# Substitutions in a nanobody designed against acylphosphatase

The target was acylphosphatase from Parachlamydiales.

Target sequence: MEHSSQDVYEMHAIVKGEVQGVGFRALTRYQAQGLGLRGTVRNLSDGTVEIYAQGSKQRLEELIQKLKEEALPGQIEEASIEYFPIEQCHDDFRILH

Starting nanobody, numbered sequentially along the chain: DVQLVESGGGLVQPGGSLRLSCAASGRTFGIALMGWFRQAPGKAREFVVAILSSDSTLDAVSLEGRFTISRDNAKNTVYLQINSLRPEDTAVYYCASATKFTFNGYGDPEKYDYWGQGTLVTVSS

Predicted complex (target, then binder):
């Protein structure tokens, strides 16, 4: 097989909008757990939410899409994702405070 | 240090079909988004279609689904299938990639980091 579709990556995502103080981190953990993803979600001081998640690119993109679909219209103003090699494996998906 | 090479352009008759290829090489690990743009003479570069790592696609609404993107991950290659070709589809078609995907920026050429040299598609009048 020339390429494995099960390669795993670390996604760094930044979500901008009305995402702090509205249960968004809890929604993120819930959806990540349902997709079998590991990592963290936290509020940043600039009002954004930061997600680190580990899994296949397909599952990682699905997490972000599910968050967009479950948000209220206009709640997410922008989101970005970037991929990196995994340097430190996570064993669960946690909310960081 | 991603290299993108398009191929498959040429002269086609109206109503015909053409498949373009874009082979990616180099540091392809971090690619989050690949897309096709086109540029007709005297016009700005126009978004056509893009594909995410999940194989979800993002289309320009104005092109009415005549343009389909697909990917062969084993070959690091994306394809653009162009159907029902019209003379107004005459343009240089460019493949592009981005290491950062943004929800609102996938149609903006400035959000793409690497570009191919382009391949010319001419639809006879």

All structures and effects described here were computed, and none was measured experimentally.

## 1. Positions 52 and 104

Predicted binding was much weaker with L52→V + N104→S than with the starting nanobody, which remained the baseline. Originally, L52 in CDR2 rested against the target's helical E61, while N104 in CDR3 hydrogen-bonded to target E78 and the backbone of E77. The mutant could not be placed reliably on the target. Shortening either side chain may have put its partners out of reach.

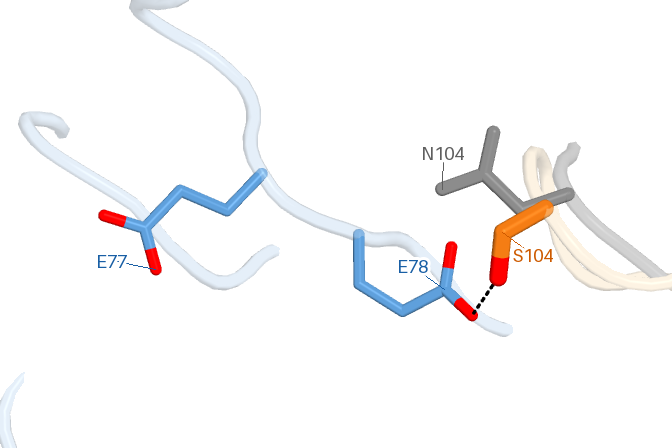
N104→S beside target E77 and E78, with the old side chain gray, the new one orange and target residues blue. Each close-up shows one of several predicted models, with close polar atoms joined by dashes; some don't hold up in repeat predictions, and the text doesn't count them.

## 2. Positions 29 and 100

F29→Q + K100→Y was expected to reduce affinity sharply. In the baseline, the CDR1 ring of F29 lay against target Y9, F84 and P85, and K100 in CDR3 contacted target S80 and E82. No dependable binding mode emerged for the mutant. Glutamine is a polar replacement for a ring among hydrophobic neighbours, and tyrosine removes a positive charge near a glutamate, so either could have contributed.

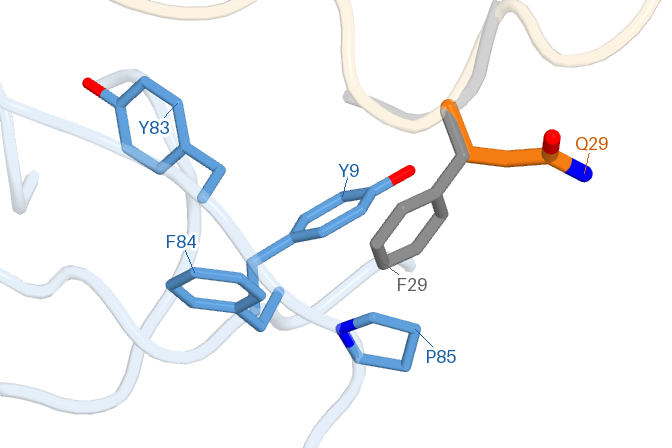
F29→Q with target Y9, Y83, F84 and P85.

## 3. Positions 29 and 54

The F29→E + S54→N mutant had far weaker predicted binding. Baseline S54, in CDR2, touched target Q58 and hydrogen-bonded to E61 through both backbone and side chain. The mutant's placement was uncertain, but the larger asparagine may have disturbed that geometry, and glutamate offered a charge to the hydrophobic patch that had held F29.

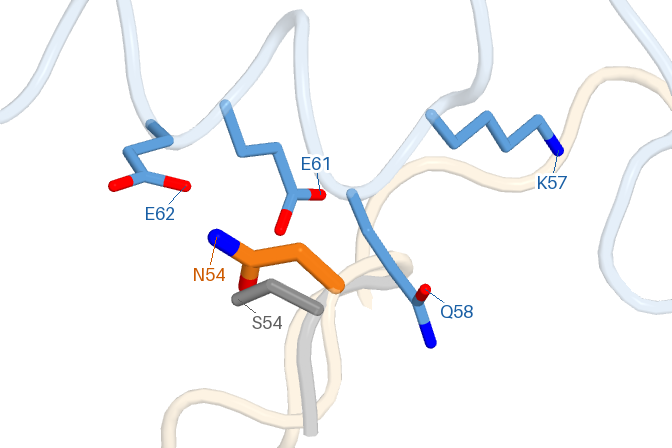
S54→N, overlaid on the baseline pose, with target K57, Q58, E61 and E62.

## 4. Positions 29 and 104

A large loss of affinity was predicted for F29→L + N104→Y, and no trustworthy complex was obtained. Leucine kept position 29 hydrophobic but lacked a flat ring to lay against target Y9, F84 and P85. Tyrosine replaced the compact amide that had bonded to target E77 and E78. The two effects could not be separated.

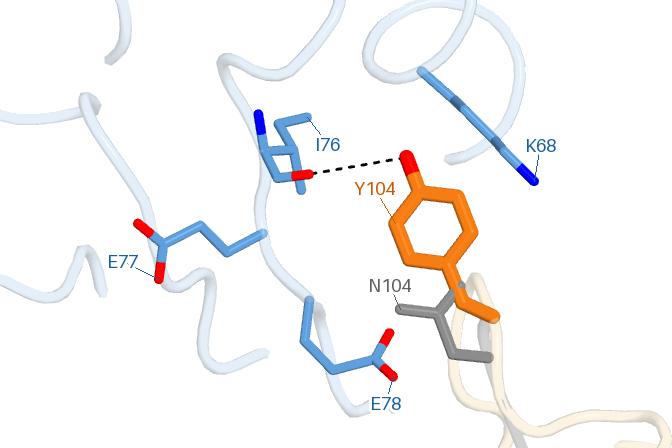
N104→Y with target K68, I76, E77 and E78.

## 5. Positions 29 and 54

With F29→D + S54→D, predicted binding was again much weaker, and the nanobody found no convincing position. Aspartate at 54 would put a negative charge beside target E61, where serine had formed hydrogen bonds. Aspartate at 29 would cover little of the target's aromatic patch. Both were plausible liabilities.

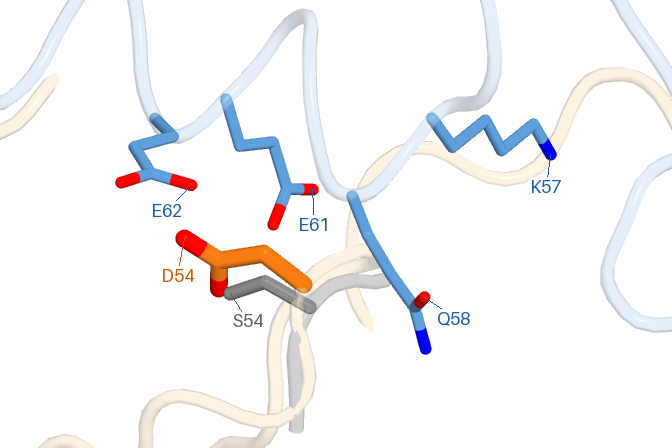
S54→D, overlaid on the baseline pose, with target K57, Q58, E61 and E62.

## 6. Positions 29 and 104

F29→I + N104→L was expected to reduce affinity. I29 kept the contact with target Y9 and the backbone hydrogen bond to K57 but no longer reached F84 or P85. L104 still touched target E78 and bonded to it through the backbone, but the side-chain hydrogen bonds to E77 and E78 were gone. The backbone interactions thus survived while each side chain apparently contributed less.

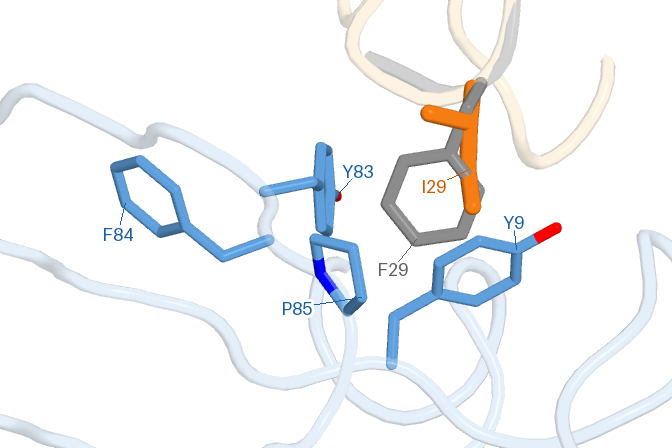
F29→I with target Y9, Y83, F84 and P85.

## 7. Positions 101 and 104

Predicted binding fell steeply with F101→V + N104→Y. In CDR3, V101 retained the side-chain contact and backbone pairing that F101 had made with the target's strand residue I81. Y104 instead leaned against target K68 and E77, losing all of the asparagine's hydrogen bonds. This pointed to position 104 as the likelier cause, although the smaller valine may also have mattered.

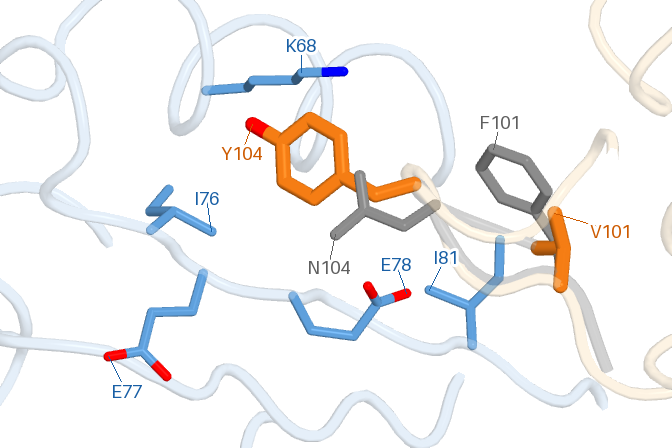
F101→V + N104→Y with target K68, I76, E77, E78 and I81.

## 8. Positions 29 and 103

The combination F29→Q + F103→G was predicted to bind far more weakly. Baseline F103, in CDR3, contacted target I64, K68, I76 and A79, and its backbone paired with that of A79. The mutant had no reliable docked arrangement. Glycine removed the side chain and probably loosened the loop, while glutamine again displaced the ring facing target Y9, F84 and P85.

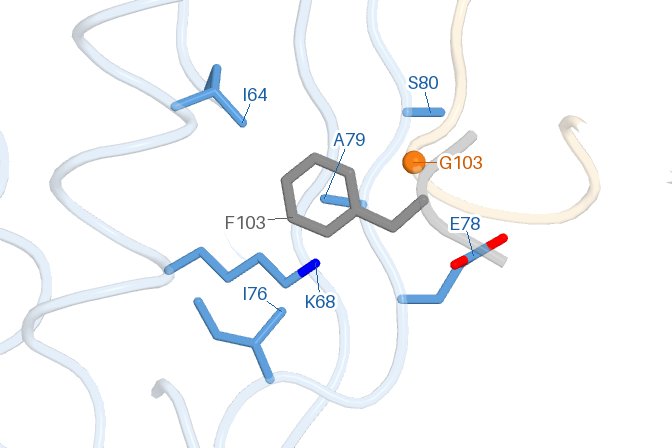
F103→G, overlaid on the baseline pose, with target I64, K68, I76, E78, A79 and S80.

## 9. Positions 29 and 100

F29→S + K100→R gave weaker predicted binding. Arginine preserved the positive charge and the contacts with target S80 and E82. S29 kept target Y9 and the backbone bond to K57 but lost F84 and P85, the more evident deficit. The contacts did not explain why this mutant held a defined pose when several with larger residues at 29 had not.

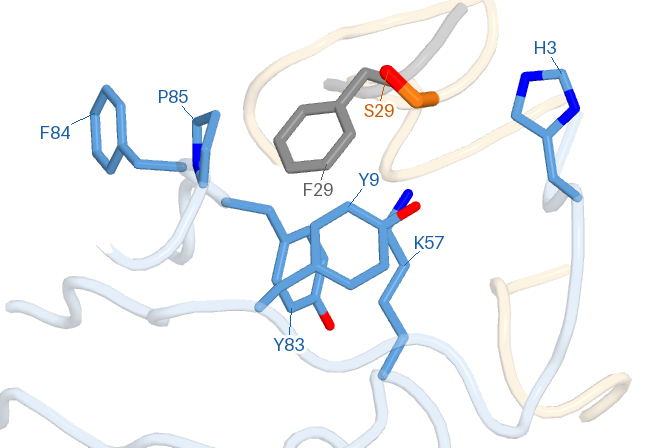
F29→S with target H3, Y9, K57, Y83, F84 and P85.

## 10. Position 56

S56→H was expected to enhance affinity, and this mutant became the baseline. Neither serine nor histidine at this CDR2 position made a persistent contact with the target, so direct interactions did not account for the gain. An indirect effect on loop shape was possible.

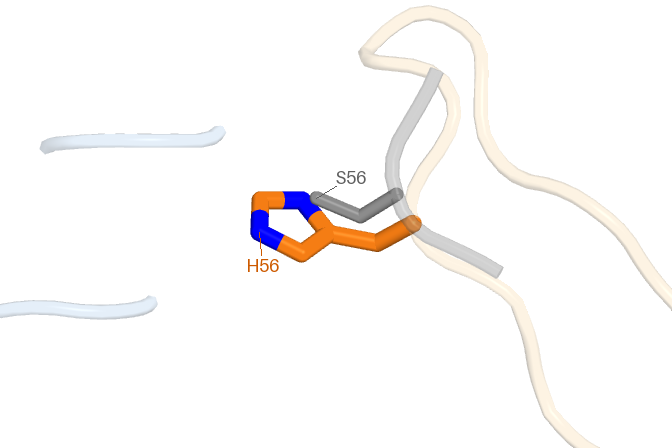
S56→H, with no target residue close enough to be drawn.

## 11. Positions 29 and 103

Predicted binding was stronger with F29→W + F103→W, and both substitutions joined H56 in the baseline. W29 kept the contacts with target Y9, F84 and P85 and the backbone bond to K57. W103 matched the preceding baseline's F103, touching target I64, K68, I76, E78 and A79, with backbone bonds to E78 and A79. Larger rings may have covered the same surfaces more fully, but the gain could not be assigned to either one.

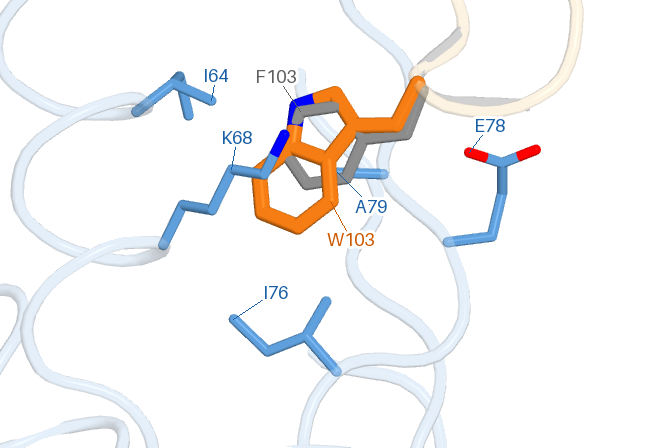
F103→W with target I64, K68, I76, E78 and A79.

## 12. Positions 31 and 32

The CDR1 pair I31→Q + A32→V reduced the expected affinity and was not retained. Q31 made the same backbone hydrogen bond to target K57 as isoleucine had, and V32, like alanine, touched target Y83. The unchanged contacts left the loss unexplained. Isoleucine may have supported the loop's shape, or valine may have crowded the tyrosine.

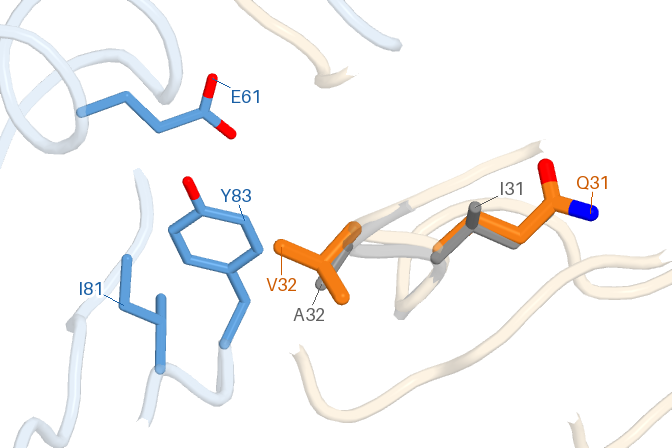
I31→Q + A32→V with target E61, I81 and Y83.

## 13. Positions 30 and 53

G30→S + S53→K led to much weaker predicted binding, with no credible pose. In the baseline, G30 in CDR1 only grazed target K57, whereas S53 in CDR2 sat against it. Lysine at 53 would bring a long, positively charged side chain next to that target lysine, making crowding or repulsion plausible. This mutant alone could not exclude a cost from S30.

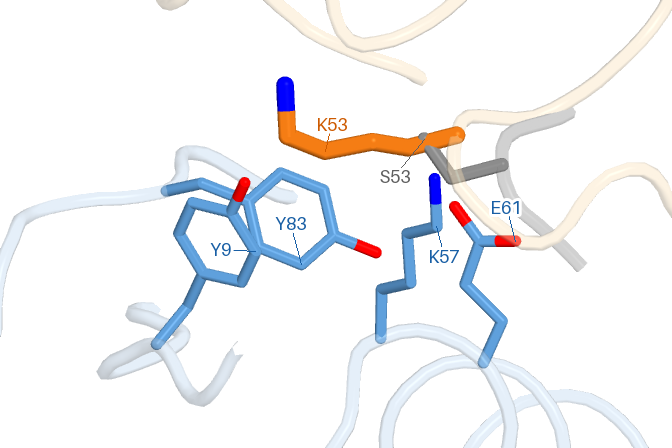
S53→K with target Y9, K57, E61 and Y83.

## 14. Positions 30 and 103

An increase in affinity was predicted for G30→S + W103→L, which became the baseline. S30, like glycine, had only marginal contact with target K57. L103 gave up target I64 and I76 but kept K68, E78, A79 and the backbone bonds, so added contacts did not explain the gain. Serine may have steadied CDR1, or leucine may have fitted more easily beside the target strand. The tolerance of S30 here also implicated K53 in the previous loss.

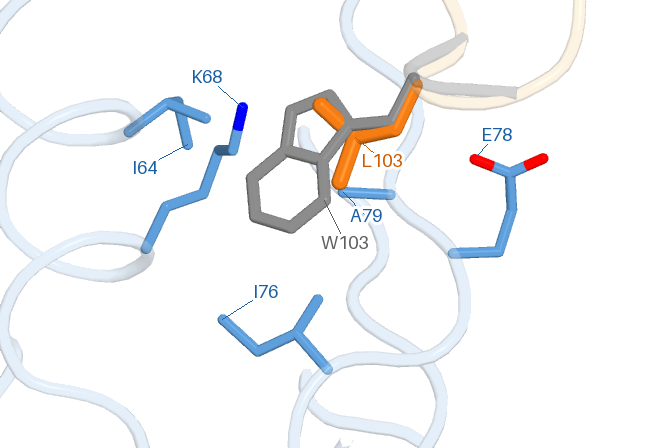
W103→L with target I64, K68, I76, E78 and A79.

## 15. Position 31

On its own, I31→W was expected to reduce affinity greatly. The backbone hydrogen bond to target K57 persisted, and the indole ring gained no contact, leaving no clear interfacial cause. Together with the Q31 mutant, this suggested that isoleucine might help organize CDR1 in a way that neither replacement reproduced.

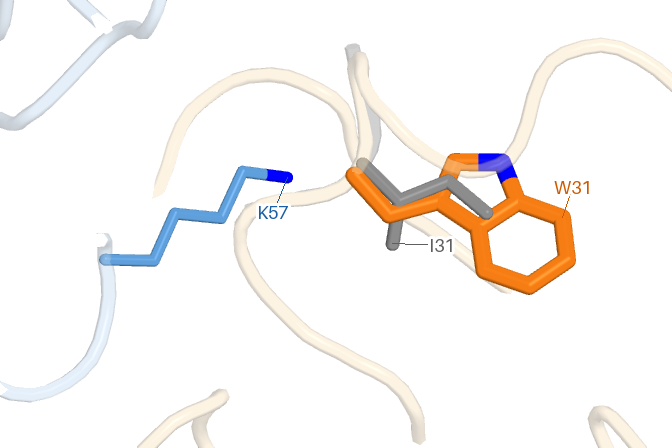
I31→W with target K57.

## 16. Positions 31 and 101

The I31→T + F101→D mutant showed far weaker predicted binding and could not be positioned with confidence. Aspartate would set a charge against the hydrophobic target I81, where F101 had made both side-chain contact and backbone pairing. Threonine kept the branching of I31 but was smaller and polar, and may have added to the loss.

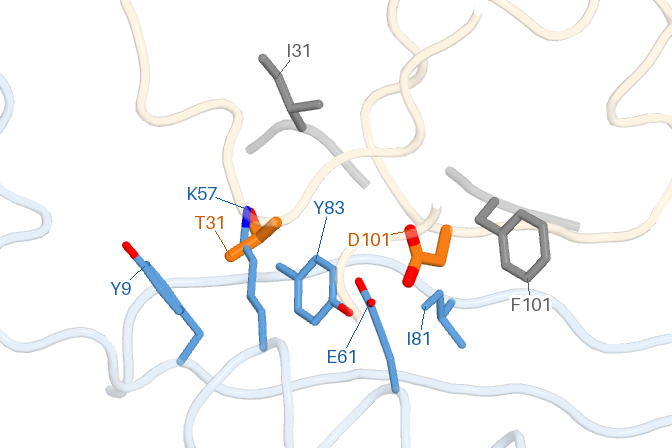
I31→T + F101→D, overlaid on the baseline pose, with target Y9, K57, E61, I81 and Y83.

## 17. Position 52

Predicted binding was much weaker with L52→N, and the baseline stood. L52 had only brushed target E61 in this baseline. N52 contacted it more fully but formed no hydrogen bond, and the nanobody's L103 lost its contact with target K68. Given the earlier loss with the V52 mutant, leucine's size and hydrophobicity may have helped hold the loops in place.

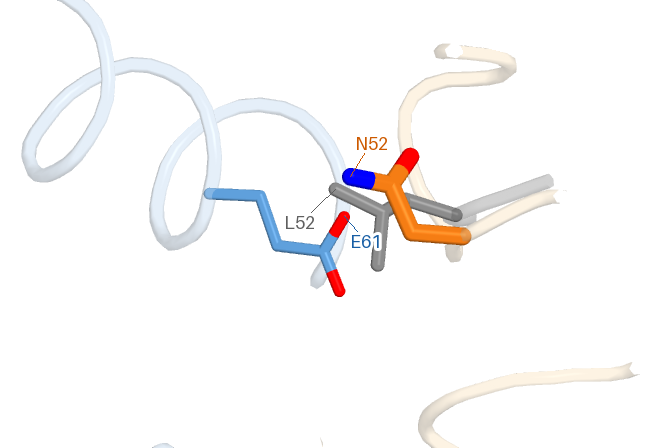
L52→N with target E61.

## Final design and target preferences

Mutant 14 was the best design overall, with far stronger predicted binding than the starting nanobody and a confidently modelled interface. Relative to the start, it carried F29→W + G30→S + S56→H + F103→L.

Final sequence: DVQLVESGGGLVQPGGSLRLSCAASGRTWSIALMGWFRQAPGKAREFVVAILSSDHTLDAVSLEGRFTISRDNAKNTVYLQINSLRPEDTAVYYCASATKFTLNGYGDPEKYDYWGQGTLVTVSS

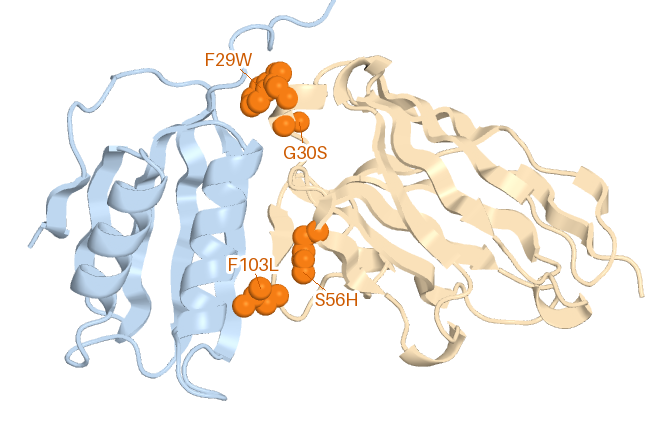
The final complex, with the target pale blue, the nanobody pale orange and side chains that differ from the start as orange spheres.

The predictions favored a CDR3 running along the target strand from E77 to E82, with the backbones of nanobody residues 101 and 103 paired to target I81 and A79. Along this stretch they favored phenylalanine at 101, a sizeable hydrophobic residue at 103 that need not be aromatic, and asparagine at 104 to hydrogen-bond with target E77 and E78. Nanobody T102 lay against target S80, and a positive charge at 100 appeared suited to target E82.

Elsewhere, they favored a large aromatic residue at nanobody position 29 against target Y9, F84 and P85, alanine at 32 beside Y83, and small serines at 53 and 54 to bond with E61. I31 and L52 were best retained, and H56 preferred, despite little direct side-chain contact.

The predictions disfavored non-aromatic residues at 29, lysine at 53, asparagine or aspartate at 54, aspartate at 101, glycine at 103 and replacement of N104, though all of these were tested only in pairs. Tryptophan at 31 and asparagine at 52 each sufficed for a large predicted loss.